Scientist: One helical glutamate of our target, a phage tail assembly chaperone from Pseudoxanthomonas, touches both the heavy and light chains of the starting antibody Fv.

The target sequence is MRISDLHPGDRFKADVTIPLIGASPTTRTLTFRYRDKPALKLFVEKMEQLDDLQMVQEVVLGWDLEDEFTPENIRTFLDHVPEAALCILRTYMRESGLKVPANI

The starting design is VH: EVQLVESGGGLVQPGGSLRLSCAASGFTNSNYRTHWVRQAPGKGLEWVAVVSPRWRFINYADSVKGRFTISADTSKNTAYLQMNSLRAEDTAVYYCSRNTYSNPTRIEYWGQGTLVTVSS VL: DIQMTQSPSSLSASVGDRVTITCRASQDIFAGLAWYQQKPGKAPKLLIYSDSILQSGVPSRFSGSRSGTDFTLTISSLQPEDFATYYCQQRDIFWSPATFGQGTKVEIK

Backbone model:
């Protein structure tokens, strides 16, 4: 077994549970960008300078929604699901192996 | 010219409560991380808590978890530390501080400190 | 958790002396280390961040270095205004506990 066999390559899939206004939460499968530990820590330090769309584009490469994965459709999704960006970011960090702190 | 000003310190009985404020002025970005750091008389520096409002992260030192609550009101550019169930060992000068940008080791802004004394 | 062991706890020196203060981390530090100066009754003042980067306005007689988990603050020629207590501080990620060393008091001989 080689070191390269111990990680997913350039991307991985994980489920994100997203609360919906007036409905039960939905679970979506997203394709995330793989970052090794040093790269992940650098990302965490820069993420405070990112808006929601920029953050999603930095960490998500695709989704299981019927809509095409495009900046316009990402913007529309984030506009209608106000907690989505936070849920996506927290899932990305947790699934990437970070201990995620408490939420406000 | 940037400033951080702490307020709300004072004398309180063990088991009591106190709320500290950290008012910030002169900052052009409201998404800074704000920390509380304390120093007991004659002792060293101890980190207490952090709030990062942009992505709604908070964390605490184990010594204060469950007793202290950090919060931020970005419209007032002010952070707060609600201290409950105070103990004698919480006696200290409390500083608020801020990182300015993405460099996590560059904590260059500090308030003057406010004294909290917990005594019978 | 990363523990910082700072030494010495105090030292006496004369103006013009070269002063060296050391911090050792209990494990490797990714994000680096900062050094602070504190005078009685005052807030800490940032001297060095990211192991060796001098904060704006700090005199060039201050320098920082790293060898593995050992970190050093050096004052090349001690001045009267440098008599103070110095702290190292580590940070792994911004929400991790910020661990300070115990401090080093630099006193006039």
């Amino acid at each position: 077994m080689r070191i390269s066999d111990l990680h997913p390559g350039d991307r991985f899939k994980a489920d994100v549970t997203i609360p919906l206004i007036g409905a039960s939460p939905t679970t979506r499968t997203l394709t995330f960008r793989y970052r090794d530990k040093p790269a992940l820590k650098l990302f965490v330090e820069k993420m405070e300078q990112l808006d929601d769309l920029q953050m999603v584009q930095e960490v998500v490469l695709g989704w299981d929604l019927e809509d095409e994965f495009t900046p316009e459709n990402i913007r529309t999704f984030l506009d209608h699901v106000p907690e989505a960006a936070l849920c996506i970011l927290r899932t990305y960090m947790r699934e990437s192996g970070l201990k995620v702190p408490a939420n406000i | 010219e940037v400033q951080l000003v702490e307020s709300g310190g004072g004398l309180v009985q063990p088991g009591g409560s106190l709320r500290l404020s950290c008012a910030a002025s002169g900052f052009t970005n409201s998404n800074y991380r704000t920390h509380w750091v304390r120093q007991a008389p004659g002792k060293g520096l101890e980190w207490v808590a952090v709030v990062s409002p942009r992505w709604r992260f908070i964390n605490y030192a184990d010594s204060v978890k469950g007793r202290f609550t950090i919060s931020a009101d970005t419209s007032k550019n002010t952070a707060y530390l609600q201290m409950n169930s105070l103990r004698a060992e919480d006696t200290a000068v409390y500083y608020c501080s801020r990182n300015t940008y993405s460099n996590p080791t560059r904590i260059e802004y500090w308030g003057q400190g406010t004294l909290v004394t917990v005594s019978s | 958790d990363i523990q910082m062991t700072q030494s010495p706890s105090s030292l006496s020196a004369s103006v013009g002396d070269r002063v060296t203060i050391t911090c050792r981390a209990s494990q490797d530090i990714f994000a680096g280390l900062a050094w602070y100066q504190q005078k009685p009754g005052k807030a800490p003042k940032l001297l060095i961040y990211s192991d060796s980067i001098l904060q704006s306005g700090v005199p060039s007689r201050f320098s920082g270095s790293r060898s593995g988990t050992d970190f050093t603050l050096t004052i090349s020629s001690l001045q009267p205004e440098d008599f103070a207590t110095y702290y190292c501080q580590q940070r792994d990620i911004f929400w991790s506990p910020a661990t300070f060393g115990q401090g080093t008091k630099v006193e006039i001989k």

Colleague: That is Glu45, numbering sequentially along each chain. Residues marked heavy or light are the antibody's, and the rest are the target's. All structures and binding effects here are computed, not measured.

Scientist: The first trial changes heavy Arg33 to Tyr. The arginine forms salt bridges with Glu45 and Glu48 and hydrogen-bonds to the Glu45 backbone. How does it fare?

Colleague: It scores below the starting design, our current lead. Tyrosine hydrogen-bonds and packs with Glu48 but gives up Glu45. This acidic patch probably prefers a positive charge.

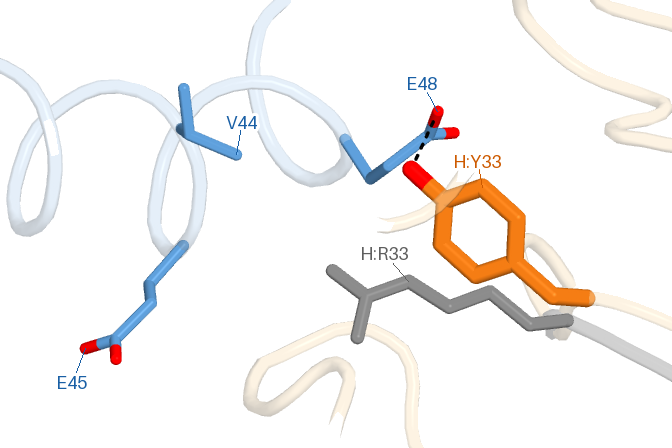
Heavy Arg33 to Tyr near Glu45 and Glu48, with the old side chain gray, the new one orange and target residues blue. These views use one predicted model apiece and draw its polar contacts as dashes; the text follows the consensus of the predictions, so the two can differ.

Scientist: What about heavy Pro104 to Arg, light Gly32 to Asn and light Ile93 to Tyr? Proline packs against Glu45, glycine has no steady contact, and isoleucine grazes Val44 and Glu45.

Colleague: A predicted loss. Tyrosine reaches Lys41, Val44 and Leu98, while asparagine finds no steady partner. The new arginine pairs with Glu45 but lies near the positive Lys41, and heavy Arg33 loses its Glu45 bridge, which may offset the added contacts.

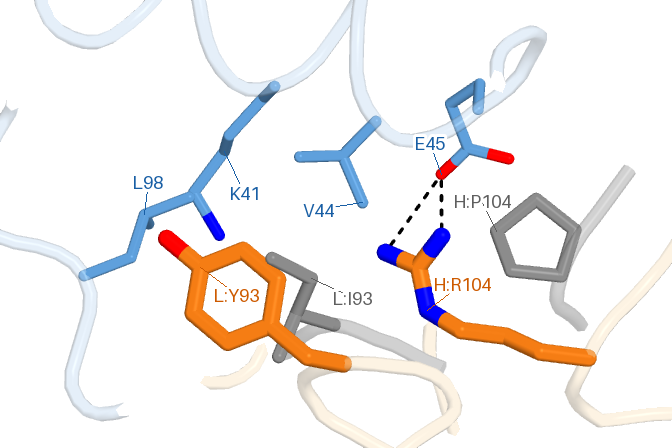
Light Ile93 to Tyr and heavy Pro104 to Arg, with Lys41, Val44, Glu45 and Leu98.

Scientist: Take heavy Val51 to Leu, Phe57 to Gly and Ile58 to Val. Valine touches Ile104; phenylalanine contacts Met47, Leu89, Met93 and Pro101; isoleucine meets Ala102 and Ile104.

Colleague: That scores far below the lead, with no reliable placement. Glycine removes hydrophobic surface and may loosen the loop, but any of the three could be responsible.

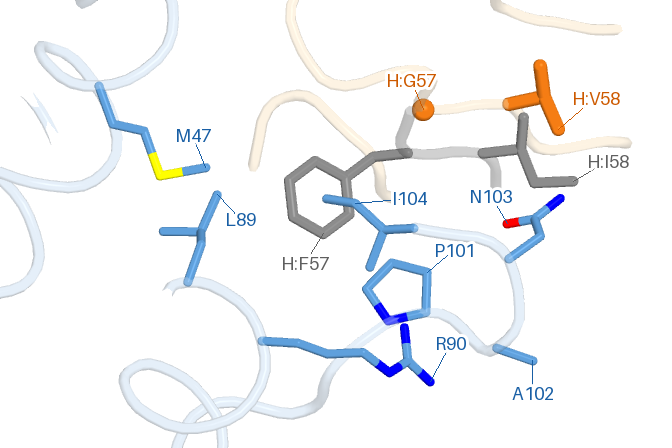
Heavy Phe57 to Gly and Ile58 to Val, near Met47, Leu89, Pro101 and Ile104.

Scientist: And heavy Pro104 to Arg alone, replacing the ring against Glu45?

Colleague: It is predicted to destabilize the complex. Arginine keeps that packing and adds a salt bridge, but heavy Arg56 loses its backbone bond to Ile104. Proline's rigidity may be worth more than the charge.

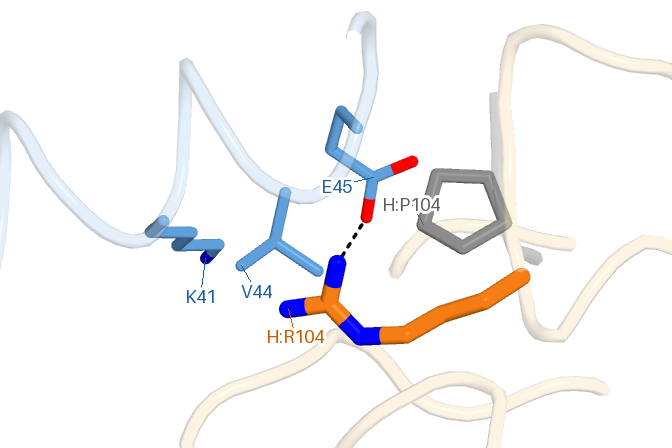
Heavy Pro104 to Arg, with Lys41, Val44 and Glu45.

Scientist: Next is heavy Trp55 to Ser. Tryptophan hydrogen-bonds to the Met47 backbone and lies among Met47, Glu48, Asp52, Met55, Ala85 and Leu89.

Colleague: A large predicted loss, and the binding position becomes uncertain. Serine is probably far too small to fill that largely hydrophobic pocket.

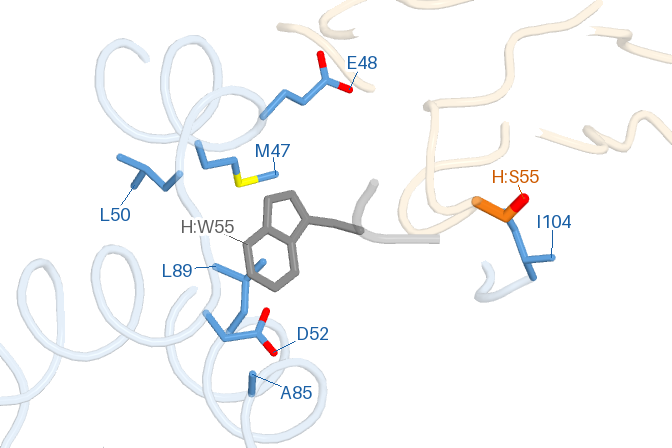
Heavy Trp55 to Ser, overlaid on the earlier pose, near Met47, Asp52 and Leu89.

Scientist: Heavy Asn59 only brushes Pro101. What does Asn59 to Gln do?

Colleague: It scores well below the lead. Glutamine makes no steady contact, and both the heavy Arg33 bridge to Glu45 and heavy Trp55 packing on Asp52 disappear. The extra length may disturb the fit.

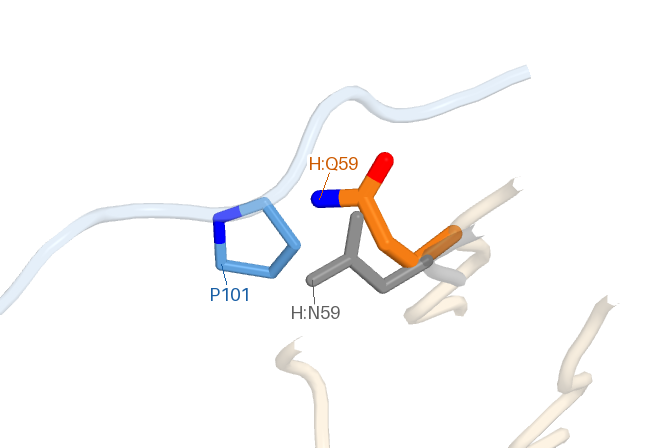
Heavy Asn59 to Gln beside Pro101.

Scientist: How about heavy Arg54 to Asp? Arginine pairs with Asp52, rests on Glu48 and hydrogen-bonds to the Leu50 backbone.

Colleague: The predicted loss is large, with no dependable pose. A negative charge among Glu48, Asp51 and Asp52 likely turns attraction into repulsion.

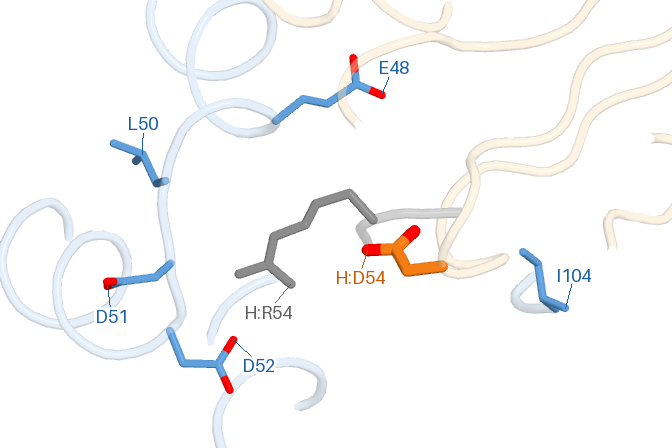
Heavy Arg54 to Asp, overlaid on the earlier pose, with Glu48, Leu50, Asp51 and Asp52.

Scientist: And heavy Asn59 to Met, at that faint Pro101 contact?

Colleague: It is predicted to destabilize the complex greatly, leaving the arrangement unclear. The contact hardly explains this, but both longer replacements fare badly, suggesting limited room.

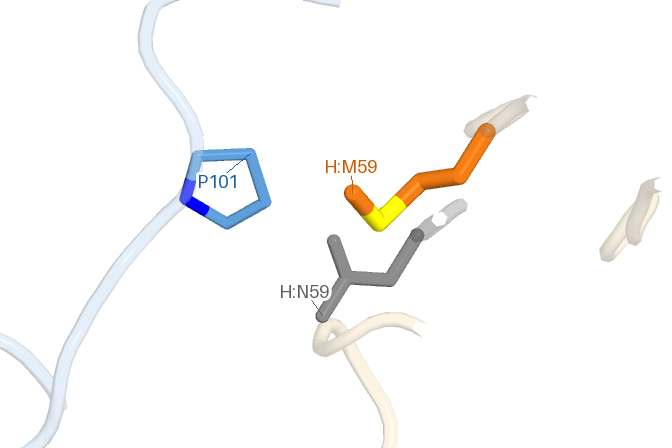
Heavy Asn59 to Met beside Pro101.

Scientist: Now combine heavy Arg54 to Ile, Trp55 to Lys and Pro104 to Lys, at the Asp52 bridge, the Met47 pocket and Glu45 respectively.

Colleague: This scores far below the lead and has no convincing placement. Losing both the bridge and the aromatic ring is a plausible cause, though the effects cannot be separated.

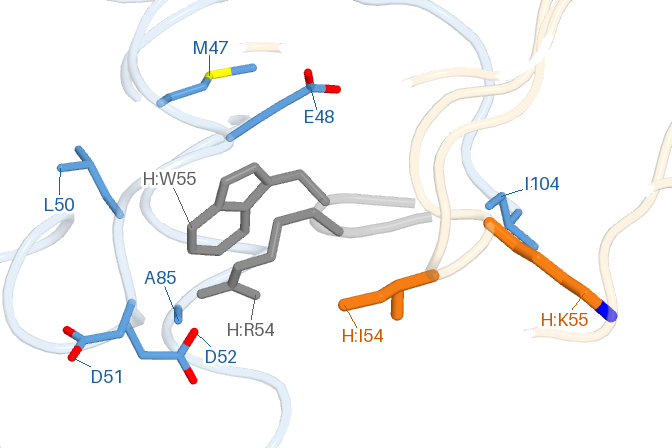
Heavy Trp55 to Lys and Arg54 to Ile, overlaid on the earlier pose, near Met47, Glu48 and Asp52.

Scientist: What of heavy Arg54 to Asn, heavy Phe57 to Leu and light Phe94 to Met? The first two meet Asp52 and the Met47 patch; light Phe94 covers Val44, Glu45 and Met47.

Colleague: A large predicted loss, with the pose unresolved. A charge and two aromatic rings go together, and the missing Asp52 partner may be part of the cause.

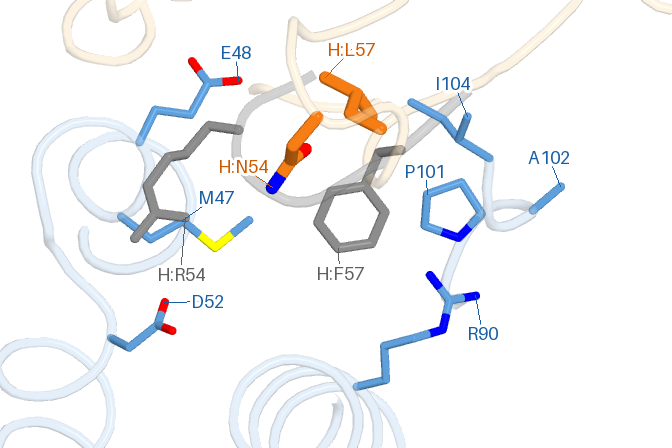
Heavy Phe57 to Leu and Arg54 to Asn, overlaid on the earlier pose, near Met47, Asp52 and Pro101.

Scientist: Consider heavy Arg33 to Tyr, Trp55 to Glu and Arg56 to Ser. Arg33 holds the glutamates, Trp55 fills its pocket, and Arg56 pairs with Glu83 and contacts Ile104.

Colleague: It scores far below the lead. The antibody sits differently, with tyrosine grazing Leu86, glutamate grazing Glu83, and serine hydrogen-bonding to Glu83 and Arg90. Presumably too little remains to anchor the original pose.

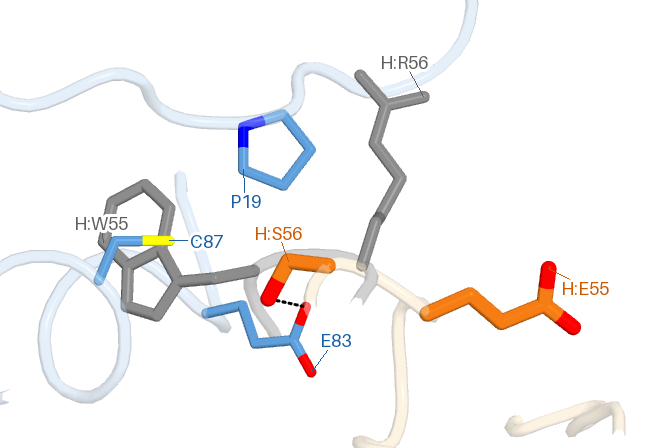
Heavy Trp55 to Glu and Arg56 to Ser, with the old binder overlaid on the new pose, near Pro19, Glu83 and Cys87.

Scientist: What happens with heavy Asn29 to Phe, Arg33 to Tyr and Ser102 to Glu? Asparagine has no steady contact, arginine bridges the glutamates, and serine skims Glu45.

Colleague: The set is predicted to destabilize the complex severely, and no trustworthy pose emerges. It does worse than the tyrosine alone, perhaps because it adds an acid near Glu45.

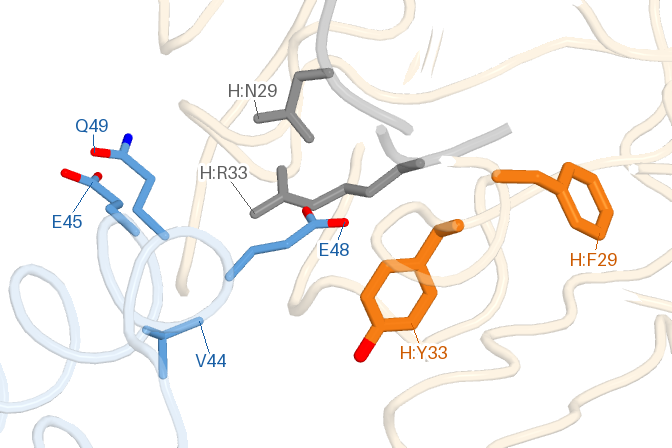
Heavy Arg33 to Tyr and Asn29 to Phe, with Val44, Glu45, Glu48 and Gln49.

Scientist: Take heavy Tyr32 to Ala, Phe57 to Ile and Thr105 to Phe. Only Phe57 has steady contacts, with Met47, Leu89, Met93 and Pro101.

Colleague: A predicted gain, and all three carry forward in the current lead. Isoleucine keeps only Pro101, alanine brushes Glu48, and the new phenylalanine packs against Leu42 and Glu45. Heavy Arg54 also reaches Asp51. Broader coverage of the helix may help, but no substitution is isolated.

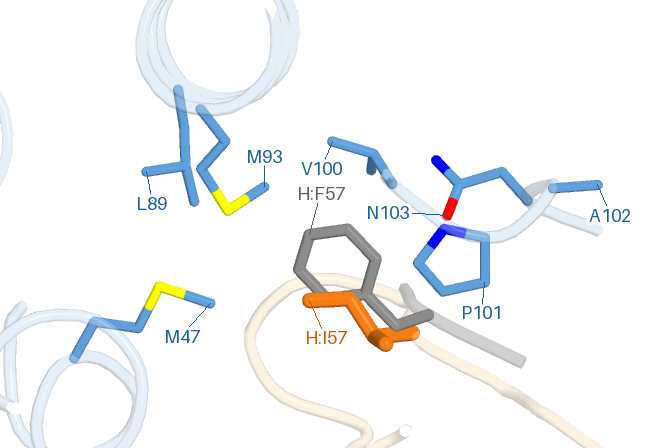
Heavy Phe57 to Ile, with Met47, Leu89, Met93 and Pro101.

Scientist: From there, what about heavy Ser52 to Arg, heavy Arg54 to Asn and light Phe30 to Leu? They respectively hydrogen-bond to Glu48, pair with Asp52 and rest on Lys41.

Colleague: That scores far below the new lead, with no reliable pose. The Asp52 partner is gone again, and arginine may be too bulky for the serine's place.

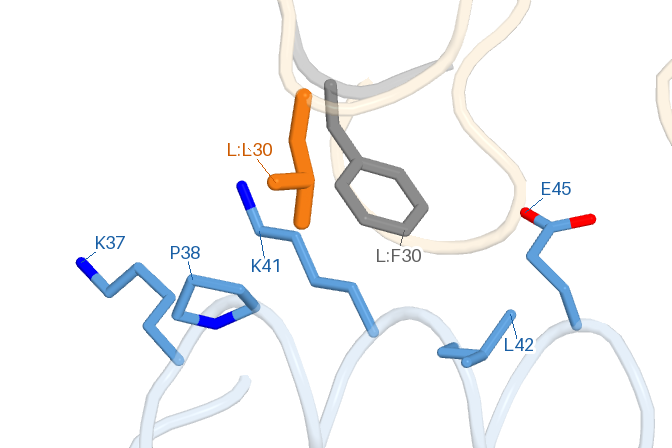
Light Phe30 to Leu, overlaid on the earlier pose, near Pro38, Lys41 and Leu42.

Scientist: And heavy Pro104 to Tyr, light Ile93 to Asn and light Phe94 to Ala? Proline touches Glu45, isoleucine now contacts Lys41, Val44 and Leu98, and phenylalanine covers Val44 and Glu45.

Colleague: The predicted loss is large. Tyrosine meets Val44, asparagine keeps only Leu98, and alanine scarcely reaches Val44 and Met47. Light Trp95 also loses Leu98 and Lys99. Thinner hydrophobic cover probably contributes.

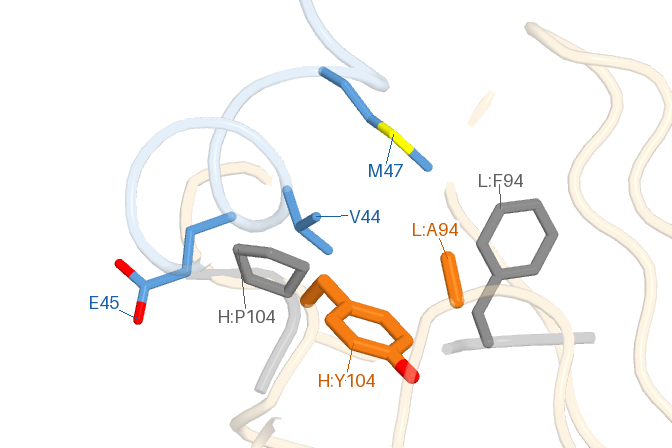
Heavy Pro104 to Tyr and light Phe94 to Ala, with the old binder overlaid on the new pose, near Val44, Glu45 and Met47.

Scientist: Heavy Asn31 just grazes Glu48. What does Asn31 to Ser do?

Colleague: It is predicted to stabilize the complex and joins the current lead. Serine has no steady target contact, so the contacts don't explain the gain.

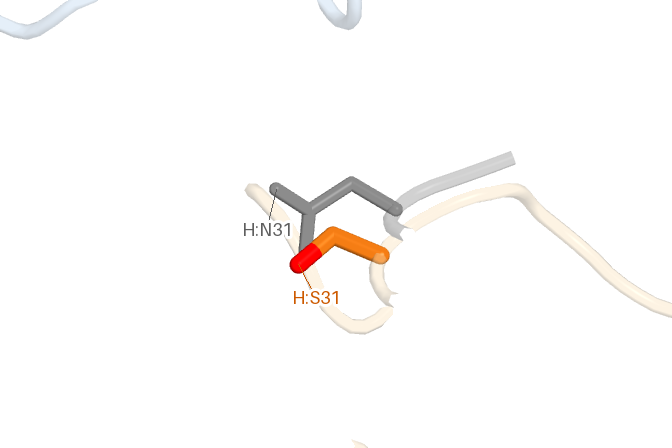
Heavy Asn31 to Ser, with no target residue close enough to draw.

Scientist: How about heavy Pro104 to Arg, light Phe30 to Asp and light Arg91 to Gln? Proline touches Glu45, phenylalanine lies on Lys41 and Leu42, and Arg91 now pairs with Glu45.

Colleague: It scores well below the lead. Aspartate bridges to Lys37 and keeps Lys41, but the new arginine only skims Val44 and Glu45, and glutamine makes no steady contact. Heavy Arg33 releases Glu45 too, so leaving that glutamate unpaired likely matters.

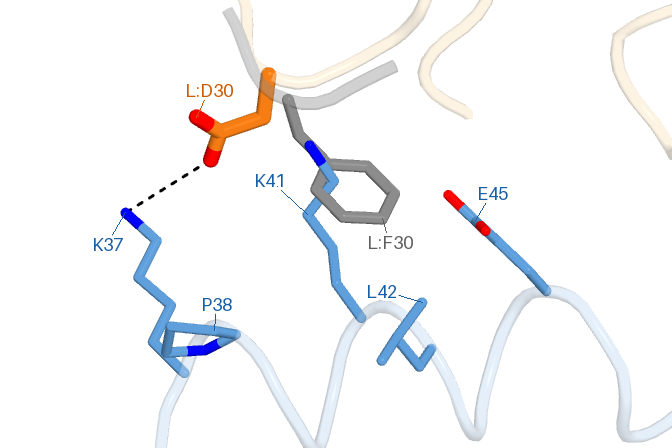
Light Phe30 to Asp, with Lys37, Lys41 and Leu42.

Scientist: And light Asp92 to Glu? The aspartate packs against Lys41 and forms a salt bridge with it.

Colleague: A large predicted loss. Glutamate has no steady contact, and light Phe94 loses its packing on Glu45. The charge is unchanged, so the bridge seems to depend on length.

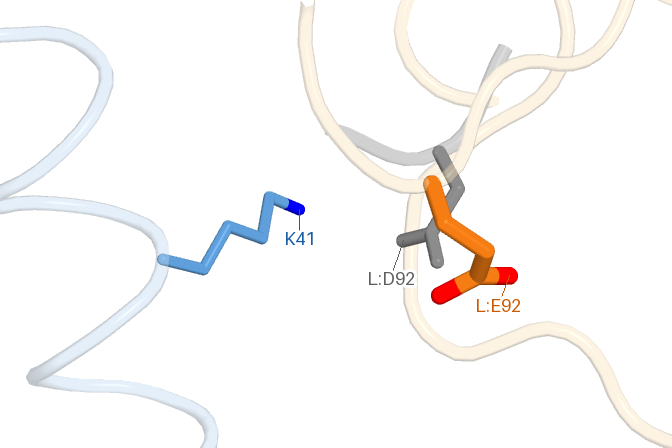
Light Asp92 to Glu beside Lys41.

Scientist: Which design is best overall?

Colleague: The one carrying heavy Asn31 to Ser, Tyr32 to Ala, Phe57 to Ile and Thr105 to Phe. It scores far above the start, with a confidently modelled interface.

Its sequence is VH: EVQLVESGGGLVQPGGSLRLSCAASGFTNSSARTHWVRQAPGKGLEWVAVVSPRWRIINYADSVKGRFTISADTSKNTAYLQMNSLRAEDTAVYYCSRNTYSNPFRIEYWGQGTLVTVSS VL: DIQMTQSPSSLSASVGDRVTITCRASQDIFAGLAWYQQKPGKAPKLLIYSDSILQSGVPSRFSGSRSGTDFTLTISSLQPEDFATYYCQQRDIFWSPATFGQGTKVEIK

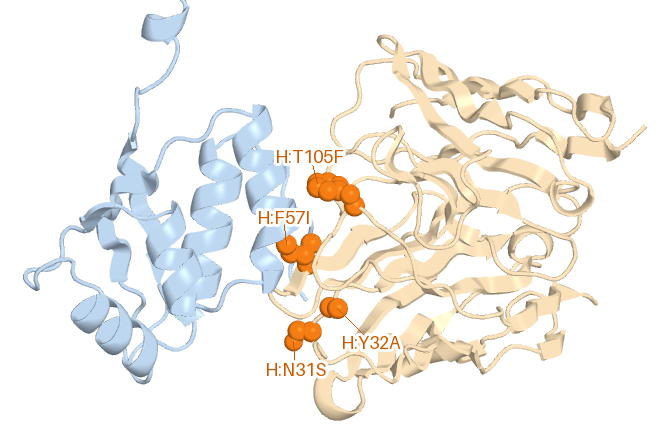
The final complex, with the target pale blue, the binder pale orange and side chains that differ from the start as orange spheres.

Scientist: So what does this target want from a binder?

Colleague: The predictions favor positive partners for its acids: heavy Arg33 for Glu45 and Glu48, and heavy Arg54 for Asp52. They also favor the large ring of heavy Trp55 among Met47, Met55 and Leu89, the short acid of light Asp92 at Lys41, compact heavy Asn59 beside Pro101, and heavy Pro104 against Glu45.

Less directly supported, since none is changed alone, are heavy Arg56 at Glu83, light Arg91 at Glu45, and hydrophobic cover from heavy Ile57 and Phe105 and light Phe30, Phe94 and Trp95. The predictions argue against removing or reversing the charges facing the acidic patch, shrinking heavy Trp55, lengthening heavy Asn59 or light Asp92, and trading heavy Pro104 for an extra salt bridge.